# Interface edits in a nanobody against a Pseudomonas protein-glutamate methylesterase

The surface that the nanobody covers on this Pseudomonas protein-glutamate methylesterase consists of two helical stretches and their neighbouring loops, where aliphatic side chains lie among polar and charged ones. All structures and binding outcomes described here are computed rather than measured.

Target sequence: MVVIGTSSGGLVALREMFGAMPEDFNAPIAITMHIGDRSLLPELLSTASPFPARFAKEGDLLIPGAVLIAPPGSHLLIGNGVVHLGHGAKENYCRPAIDPMFRSAAFSYRERAIAVLLTGELDDGTVGAQAVKSCGGVVVVQDPAEAESPSMPRSALDFFQVDHCLKLRAISPQLSELIRTSSERPNKNVS

Starting nanobody: QVQLQESGGGLVQAGGSLRLSCAASGTGVIIEYGGWYRQAPGKERELVAGINYGGRTQYADSVKSRFTISRDNAKNTVYLQMNSLKPEDTAVYYCAAIIYGGTLGEYWGQGTQVTVSS

Here is the predicted structure of the unmutated complex.
Amino acid sequence: MVVIGTSSGGLVALREMFGAMPEDFNAPIAITMHIGDRSLLPELLSTASPFPARFAKEGDLLIPGAVLIAPPGSHLLIGNGVVHLGHGAKENYCRPAIDPMFRSAAFSYRERAIAVLLTGELDDGTVGAQAVKSCGGVVVVQDPAEAESPSMPRSALDFFQVDHCLKLRAISPQLSELIRTSSERPNKNVS
Amino acid sequence: QVQLQESGGGLVQAGGSLRLSCAASGTGVIIEYGGWYRQAPGKERELVAGINYGGRTQYADSVKSRFTISRDNAKNTVYLQMNSLKPEDTAVYYCAAIIYGGTLGEYWGQGTQVTVSS
């Protein structure tokens, strides 16, 4: 599963990334962008690509072809292949926040989780992305040199060893490769 | 500075028609996505219809076949043609758009009342 975090500059970055996504992309996607009381992000993404995108609801299934976006005022949390909406305190001064989504994906999907940090202010997502990597998942960040707001991807690069630091145009192909390679590997067993 | 202005609301009998207009102001702006939302008293705001720059459309199931969204790029205007109106269509209708004017921004209109009497 792919989890994506962004803030300032995120509309442009997500549009570009989804415009480059192949039609046969075979993983569920969850997105947290720092948004206020309302957002047109679902509409932008649904019309930019063949993948319908919408705000997540409690109990939504995380299946291939799903693009679920954290709704205004709620954290998007991941457990047992479904979405849970968190109405608790703000994290990193935000609700929705990126860290709770990444952390829950790390625990639920472990080595199958791929976390993506794009353009954004401050450091939300850094600790959550580290959790994804510590649980065996993969972390991809947008190259801070091209990001409209480099602080968010740079924070992760400064905090721990990320797996990929890529220009925006290279991220969707890399995600497709990671998903394809994961589905072709046999299950890991302890002998 | 970019602003959205809705017009075309009003009172109409059931079975009638209305056409809403949403015009974007500003020099050199491009509507990447334009749409209409509605909110009835005591209910949450819901998407009615949307259209992107290339003309790809989306509709709520409750309005398919009765409502048509369109755009005039030369006038930076999005239209919602509402036919076969029902009392259940009564709501405040909001224009909303993603507009390029140097960077992408989200904009919302003030709302226009549509009332369908039986």

Numbering is sequential along each chain and follows no antibody scheme. In the starting model, binder residues Y37, A96, I98, E106 and W108 gather around target L40. Binder Y33 and N52 meet target T47 further along that helix, while binder L104 and E32 reach target V12 and R15, respectively. Each trial edits the best design so far, called the current lead.

(1) If we introduce E32→G/Y33→H/N52→T/R56→K, the prediction is looser binding. The edits remove the binder's salt bridge to target R15 and replace two side chains that rest on target T47. The variant cannot be placed reliably, and no single edit can be blamed. The starting design remains the current lead.

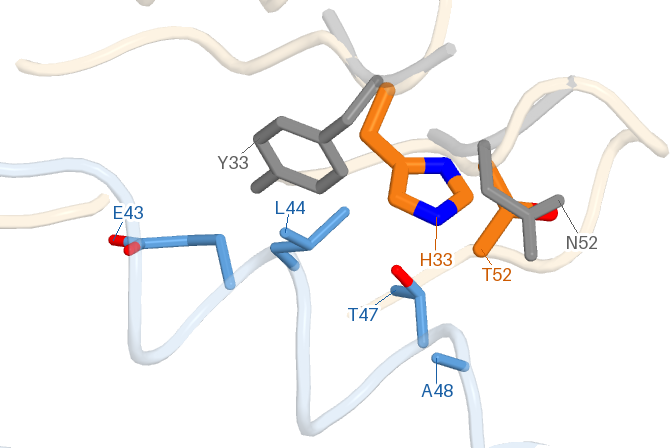
Y33→H/N52→T is overlaid on the earlier pose near target E43 and T47, with old side chains gray, new ones orange and target residues blue. Dashes in these pictures mark polar contacts in a single prediction; the description keeps to bonds found in a majority of the models.

(2) For the E32→M/Y33→R/N52→R/L104→E variant, the predicted affinity declines. The acid facing target R15 is gone, and charges replace neutral binder residues beside target T47 and V12. Any of these could be costly, but the model settles on no dependable arrangement. The edits are dropped.

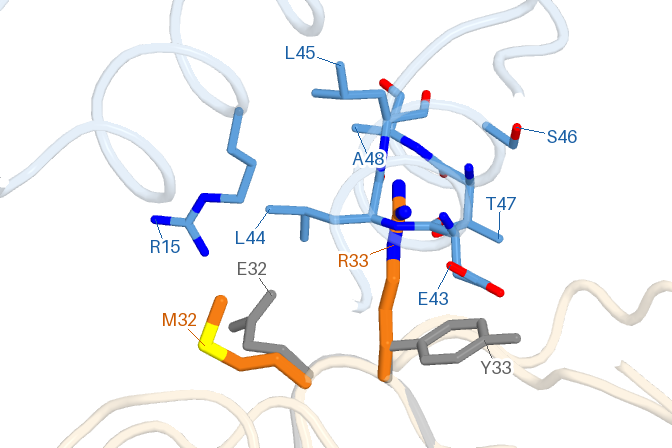
E32→M/Y33→R is overlaid on the earlier pose near target R15, E43 and T47.

(3) Q58→Y is expected to leave the binder holding the target less tightly. Binder Q58, in CDR2, only grazes target E43 and T47. A rigid aromatic ring may fit poorly there, although the variant's placement is too uncertain to show this. The current lead stands.

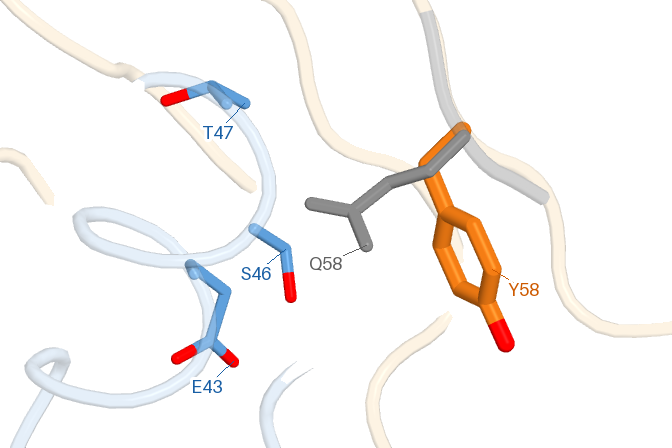
Q58→Y is shown beside target E43, S46 and T47.

(4) In the model, Q58→L strongly favors complex formation. Where glutamine made only glancing contact, leucine lies against target E43, S46 and T47. Binder L47 also gains contact with target E43, and binder R56 with target T47. A moderately sized aliphatic group probably suits the nonpolar portions of these polar helix residues. This variant becomes the current lead.

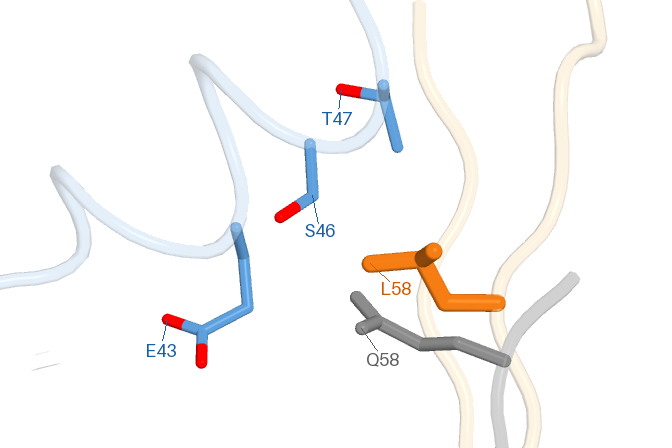
Q58→L is shown beside target E43, S46 and T47.

(5) The R56→Y variant is predicted to show far weaker binding than the current lead. Binder R56 donates hydrogen bonds to the backbone of target S46 and S49, where the helix gives way to a loop. Tyrosine preserves the contact with target T47 but makes neither bond, which plausibly explains the loss. Arginine stays.

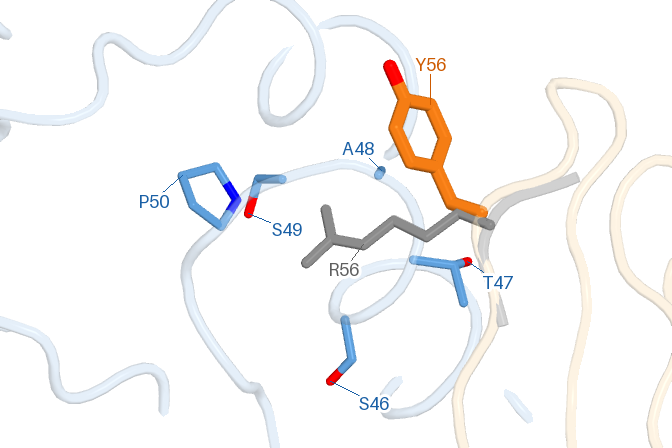
R56→Y is shown with target S46, T47 and S49.

(6) If we introduce I31→V/I98→V, the model gives tighter binding. Binder position 31 has no persistent target contact before or after, and V98 in CDR3 rests on target L40 and L44 as isoleucine did. Binder W108 gains a hydrogen bond to the backbone of target R38, perhaps because the smaller valine allows closer seating, though neither edit is tested alone. Both are carried forward.

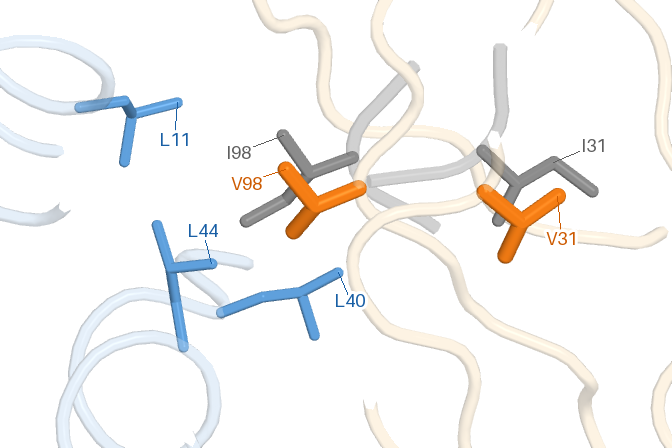
I31→V/I98→V is shown with target L11, L40 and L44.

(7) For the R56→M variant, the computed affinity declines sharply. Methionine still touches target T47 but cannot supply arginine's hydrogen bond to the backbone of target S49. Binder V98 also loses target L44, and binder W108 its bond to target R38, suggesting that position 56 helps seat the wider interface. The edit is discarded.

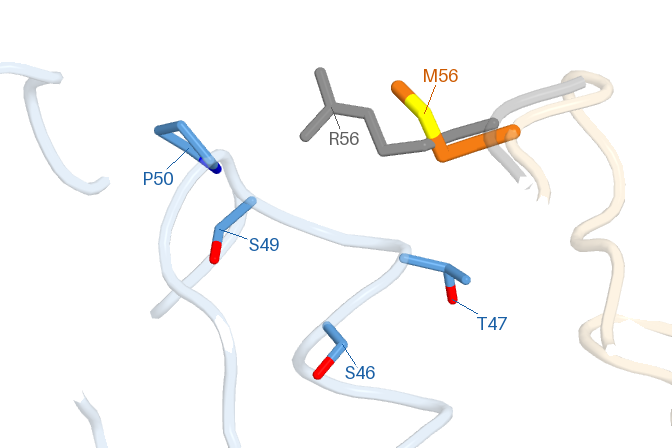
R56→M is shown with target S46, T47 and S49.

(8) R56→K is expected to leave the binder holding the target about as tightly. Lysine keeps the contact with target T47 and bonds to the backbone of target S46 and S49, whereas arginine in the current lead bonds to the latter. Either long, cationic donor appears to serve. The current lead is unchanged.

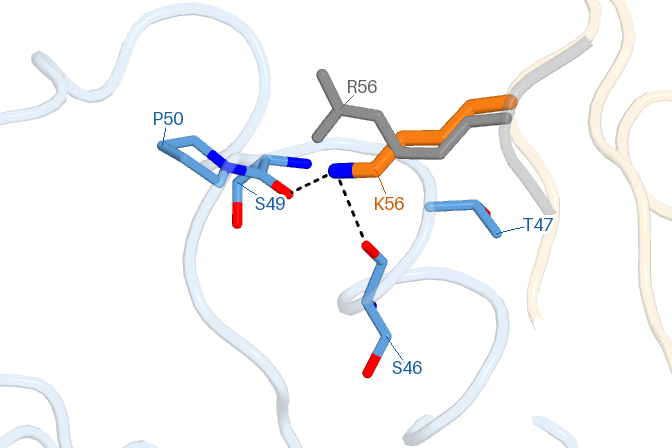
R56→K is shown with target S46, T47 and S49.

(9) I30→T/V31→I/R56→K/G101→S is predicted to favor complex formation. Lysine again adds a bond to the backbone of target S46, while binder positions 30, 31 and 101 make no lasting target contact in either form. Since lysine alone was about neutral, the contacts do not explain the gain. All four edits enter the current lead, restoring isoleucine at position 31.

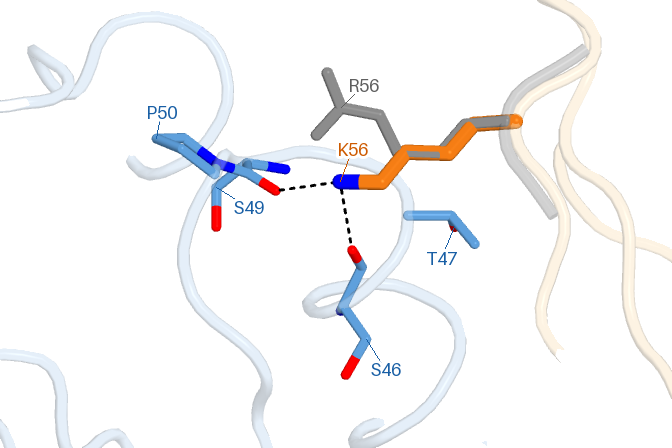
The R56→K edit of this set is shown with target S46, T47, S49 and P50.

(10) The V98→K variant is expected to bind far more weakly than the current lead. Binder V98 lies against target L40 and L44, and lysine would presumably have to bury its charge among these leucines. No trustworthy bound arrangement emerges, and valine is retained.

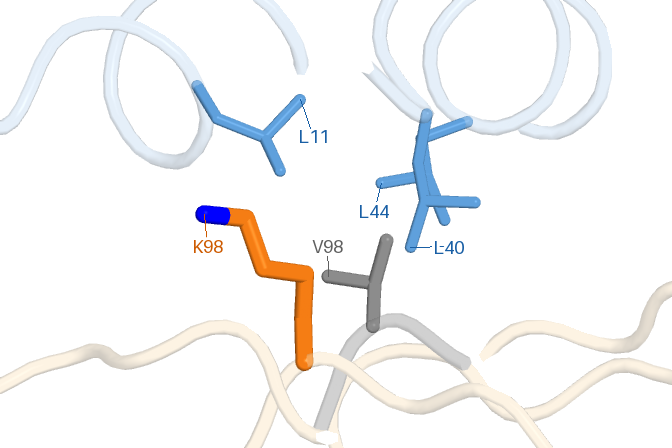
V98→K is shown with target L11, L40 and L44.

(11) If we introduce E32→P/T103→V, we see much looser binding in the model. Proline touches target R15 but cannot form glutamate's salt bridge, and valine lacks the hydroxyl with which binder T103 bonds to target E148. These polar links vanish together, so their costs cannot be separated. Neither edit is kept.

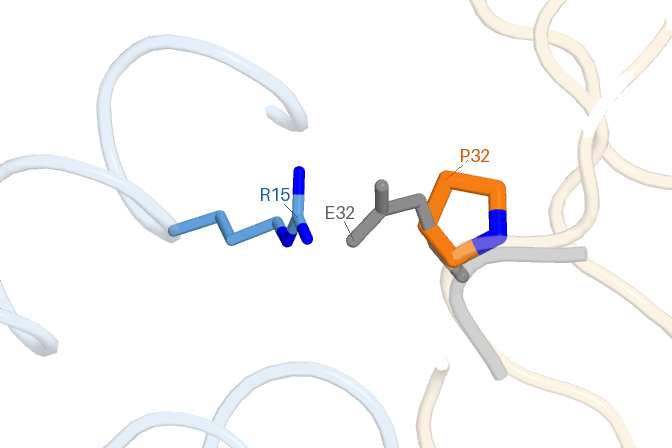
E32→P is shown beside target R15.

(12) For the E32→K variant, the predicted affinity falls steeply. A positive charge now sits near target R15 in place of the salt bridge, making repulsion a likely cause. Binder W108 also loses its bond to target R38, and new contacts from binder Y33 to target L40 and binder E106 to target S39 evidently do not compensate. Glutamate stays.

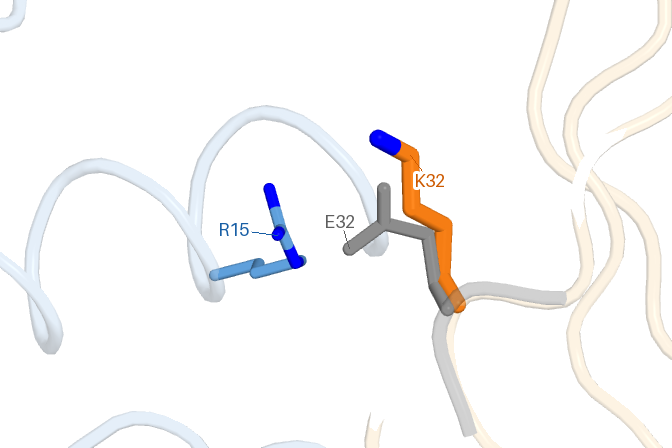
E32→K is shown beside target R15.

(13) By the prediction, E106→Q/Y107→N leaves the binder attached less tightly. Glutamine preserves glutamate's contacts with target L11 and L40, including the backbone hydrogen bond to the latter, and adds one with target S39. Asparagine gives up tyrosine's marginal touch on target L40. These small shifts do not clearly explain the result, though the lost negative charge may matter. The pair is dropped.

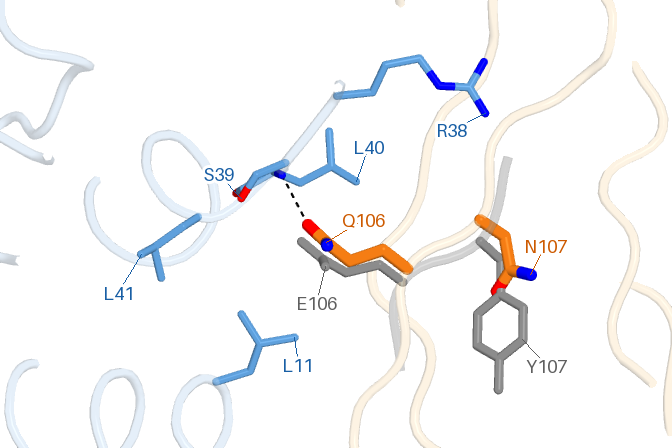
E106→Q/Y107→N is shown with target L11, R38, S39 and L40.

(14) E32→D/K56→L/A96→K/T103→V strongly disfavors complex formation in the model. The edits shorten the acid facing target R15, remove hydrogen bonds to target S46, S49 and E148, and put a long charged residue where alanine met target L40. Each is a plausible liability, but the variant has no reliable placement from which to judge. The current lead stands.

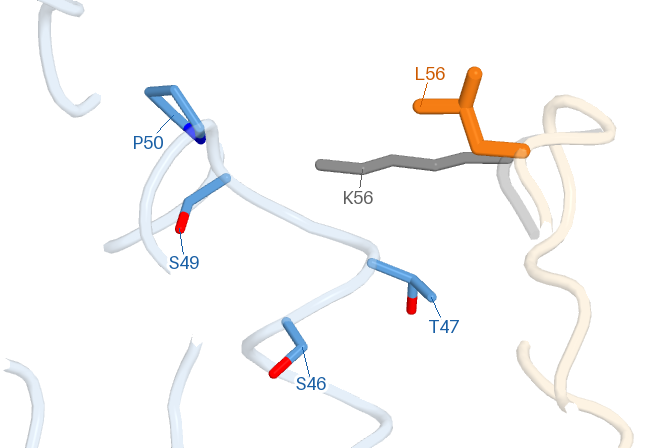
K56→L is overlaid on the earlier pose near target S46, T47 and S49.

(15) The Y33→F/N52→Q/A96→L/L104→V variant is predicted to show much weaker binding than the current lead. Although chemically conservative, the edits reshape binder side chains that meet target E43, T47, L40, L11 and V12. Their combined effect may spoil the fit, but the new contacts cannot be established. None is carried forward.

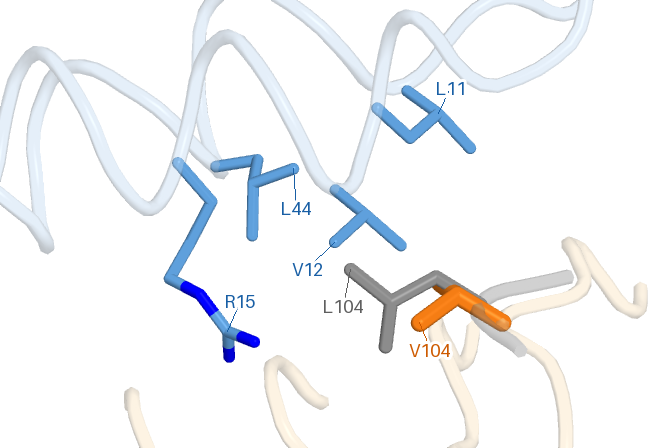
L104→V is overlaid on the earlier pose near target L11 and V12.

(16) If we introduce V29→I/T30→I/S101→A/L104→M, modelled binding holds roughly steady. Methionine covers target L11 and V12 as leucine did, and the other edited positions still lack stable target contacts. The bond from binder T103 to target E148 disappears, suggesting that it is dispensable or offset here. The current lead is kept.

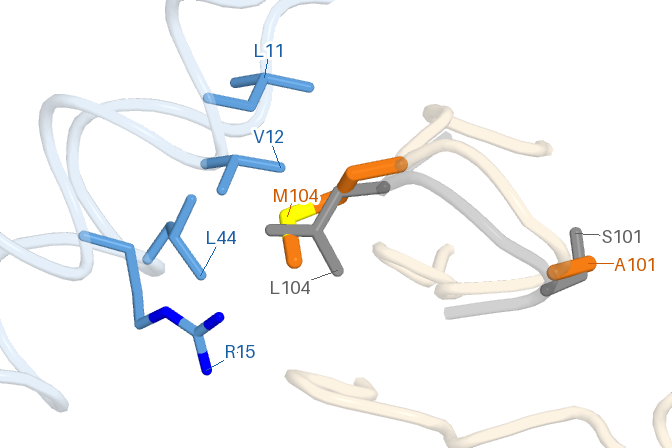
S101→A/L104→M is shown with target L11, V12, R15 and L44.

(17) For the N52→F/A97→S variant, the computed affinity drops greatly. Binder N52 had rested on target T47 and bonded to its backbone. The nanobody now sits differently, with phenylalanine against target L11, V12, R15 and L44, and serine lacking alanine's faint contact with target L40. The ring may not fit the original site, although its effect is not isolated. Both edits are rejected.

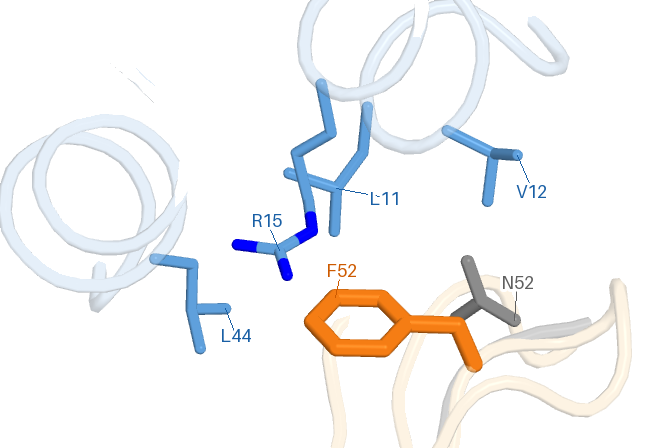
N52→F is shown near target L11, V12, R15 and L44, with the old binder overlaid on the new pose.

(18) K56→Q is expected to leave the binder holding the target far less tightly. Glutamine only brushes target T47 and loses lysine's bonds to the backbone of target S46 and S49. Binder W108 loses its bond to target R38, although binder E106 gains contact with target S39. A shorter, neutral donor seems insufficient, and lysine stays.

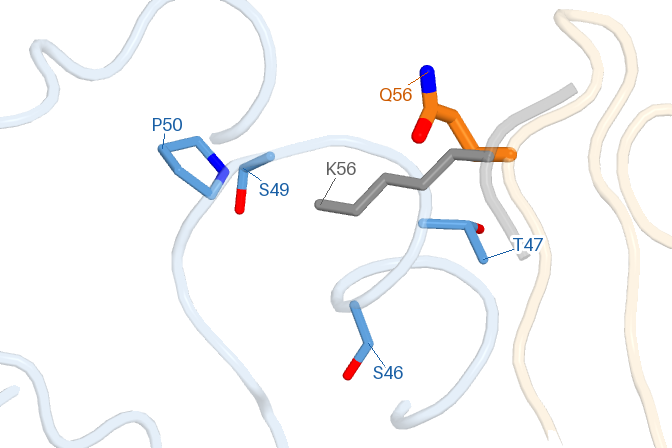
K56→Q is shown with target S46, T47 and S49.

The best design overall comes from trial 9. It differs from the start by I30→T/R56→K/Q58→L/I98→V/G101→S, has a confidently modelled interface, and is predicted to bind far better.

Final nanobody: QVQLQESGGGLVQAGGSLRLSCAASGTGVTIEYGGWYRQAPGKERELVAGINYGGKTLYADSVKSRFTISRDNAKNTVYLQMNSLKPEDTAVYYCAAVIYSGTLGEYWGQGTQVTVSS

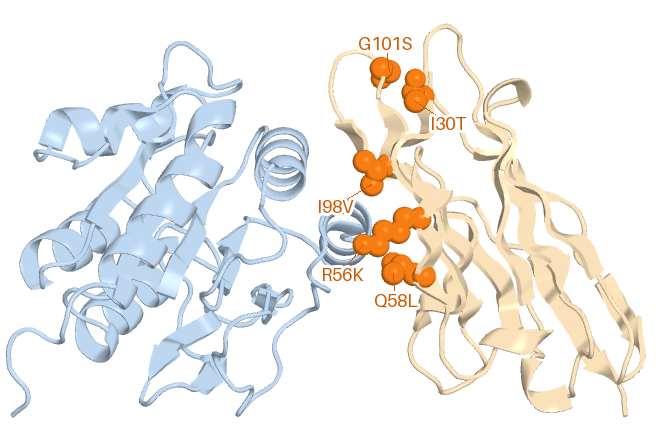
The whole final complex is shown with the target pale blue, the binder pale orange and the side chains that differ from the start as orange spheres.

Against this target, the predictions favor a nonpolar core flanked by specific polar links. Binder A96, V98, Y37 and W108 surround target L40, with position 98 suited to a compact aliphatic residue, while leucine or apparently methionine at binder position 104 covers target L11 and V12. Leucine at binder position 58, against target E43, S46 and T47, gives the clearest single gain. Binder position 56 calls for lysine or arginine to reach the target backbone at the helix end, and position 32 for glutamate opposite target R15. Binder Y33, N52 and E106 are sensibly retained, although the evidence for them, as for A96, comes from combined edits.

The predictions argue against lysine at binder positions 32 and 98, tyrosine at 58, and neutral replacements at 56, whether aromatic, aliphatic or polar.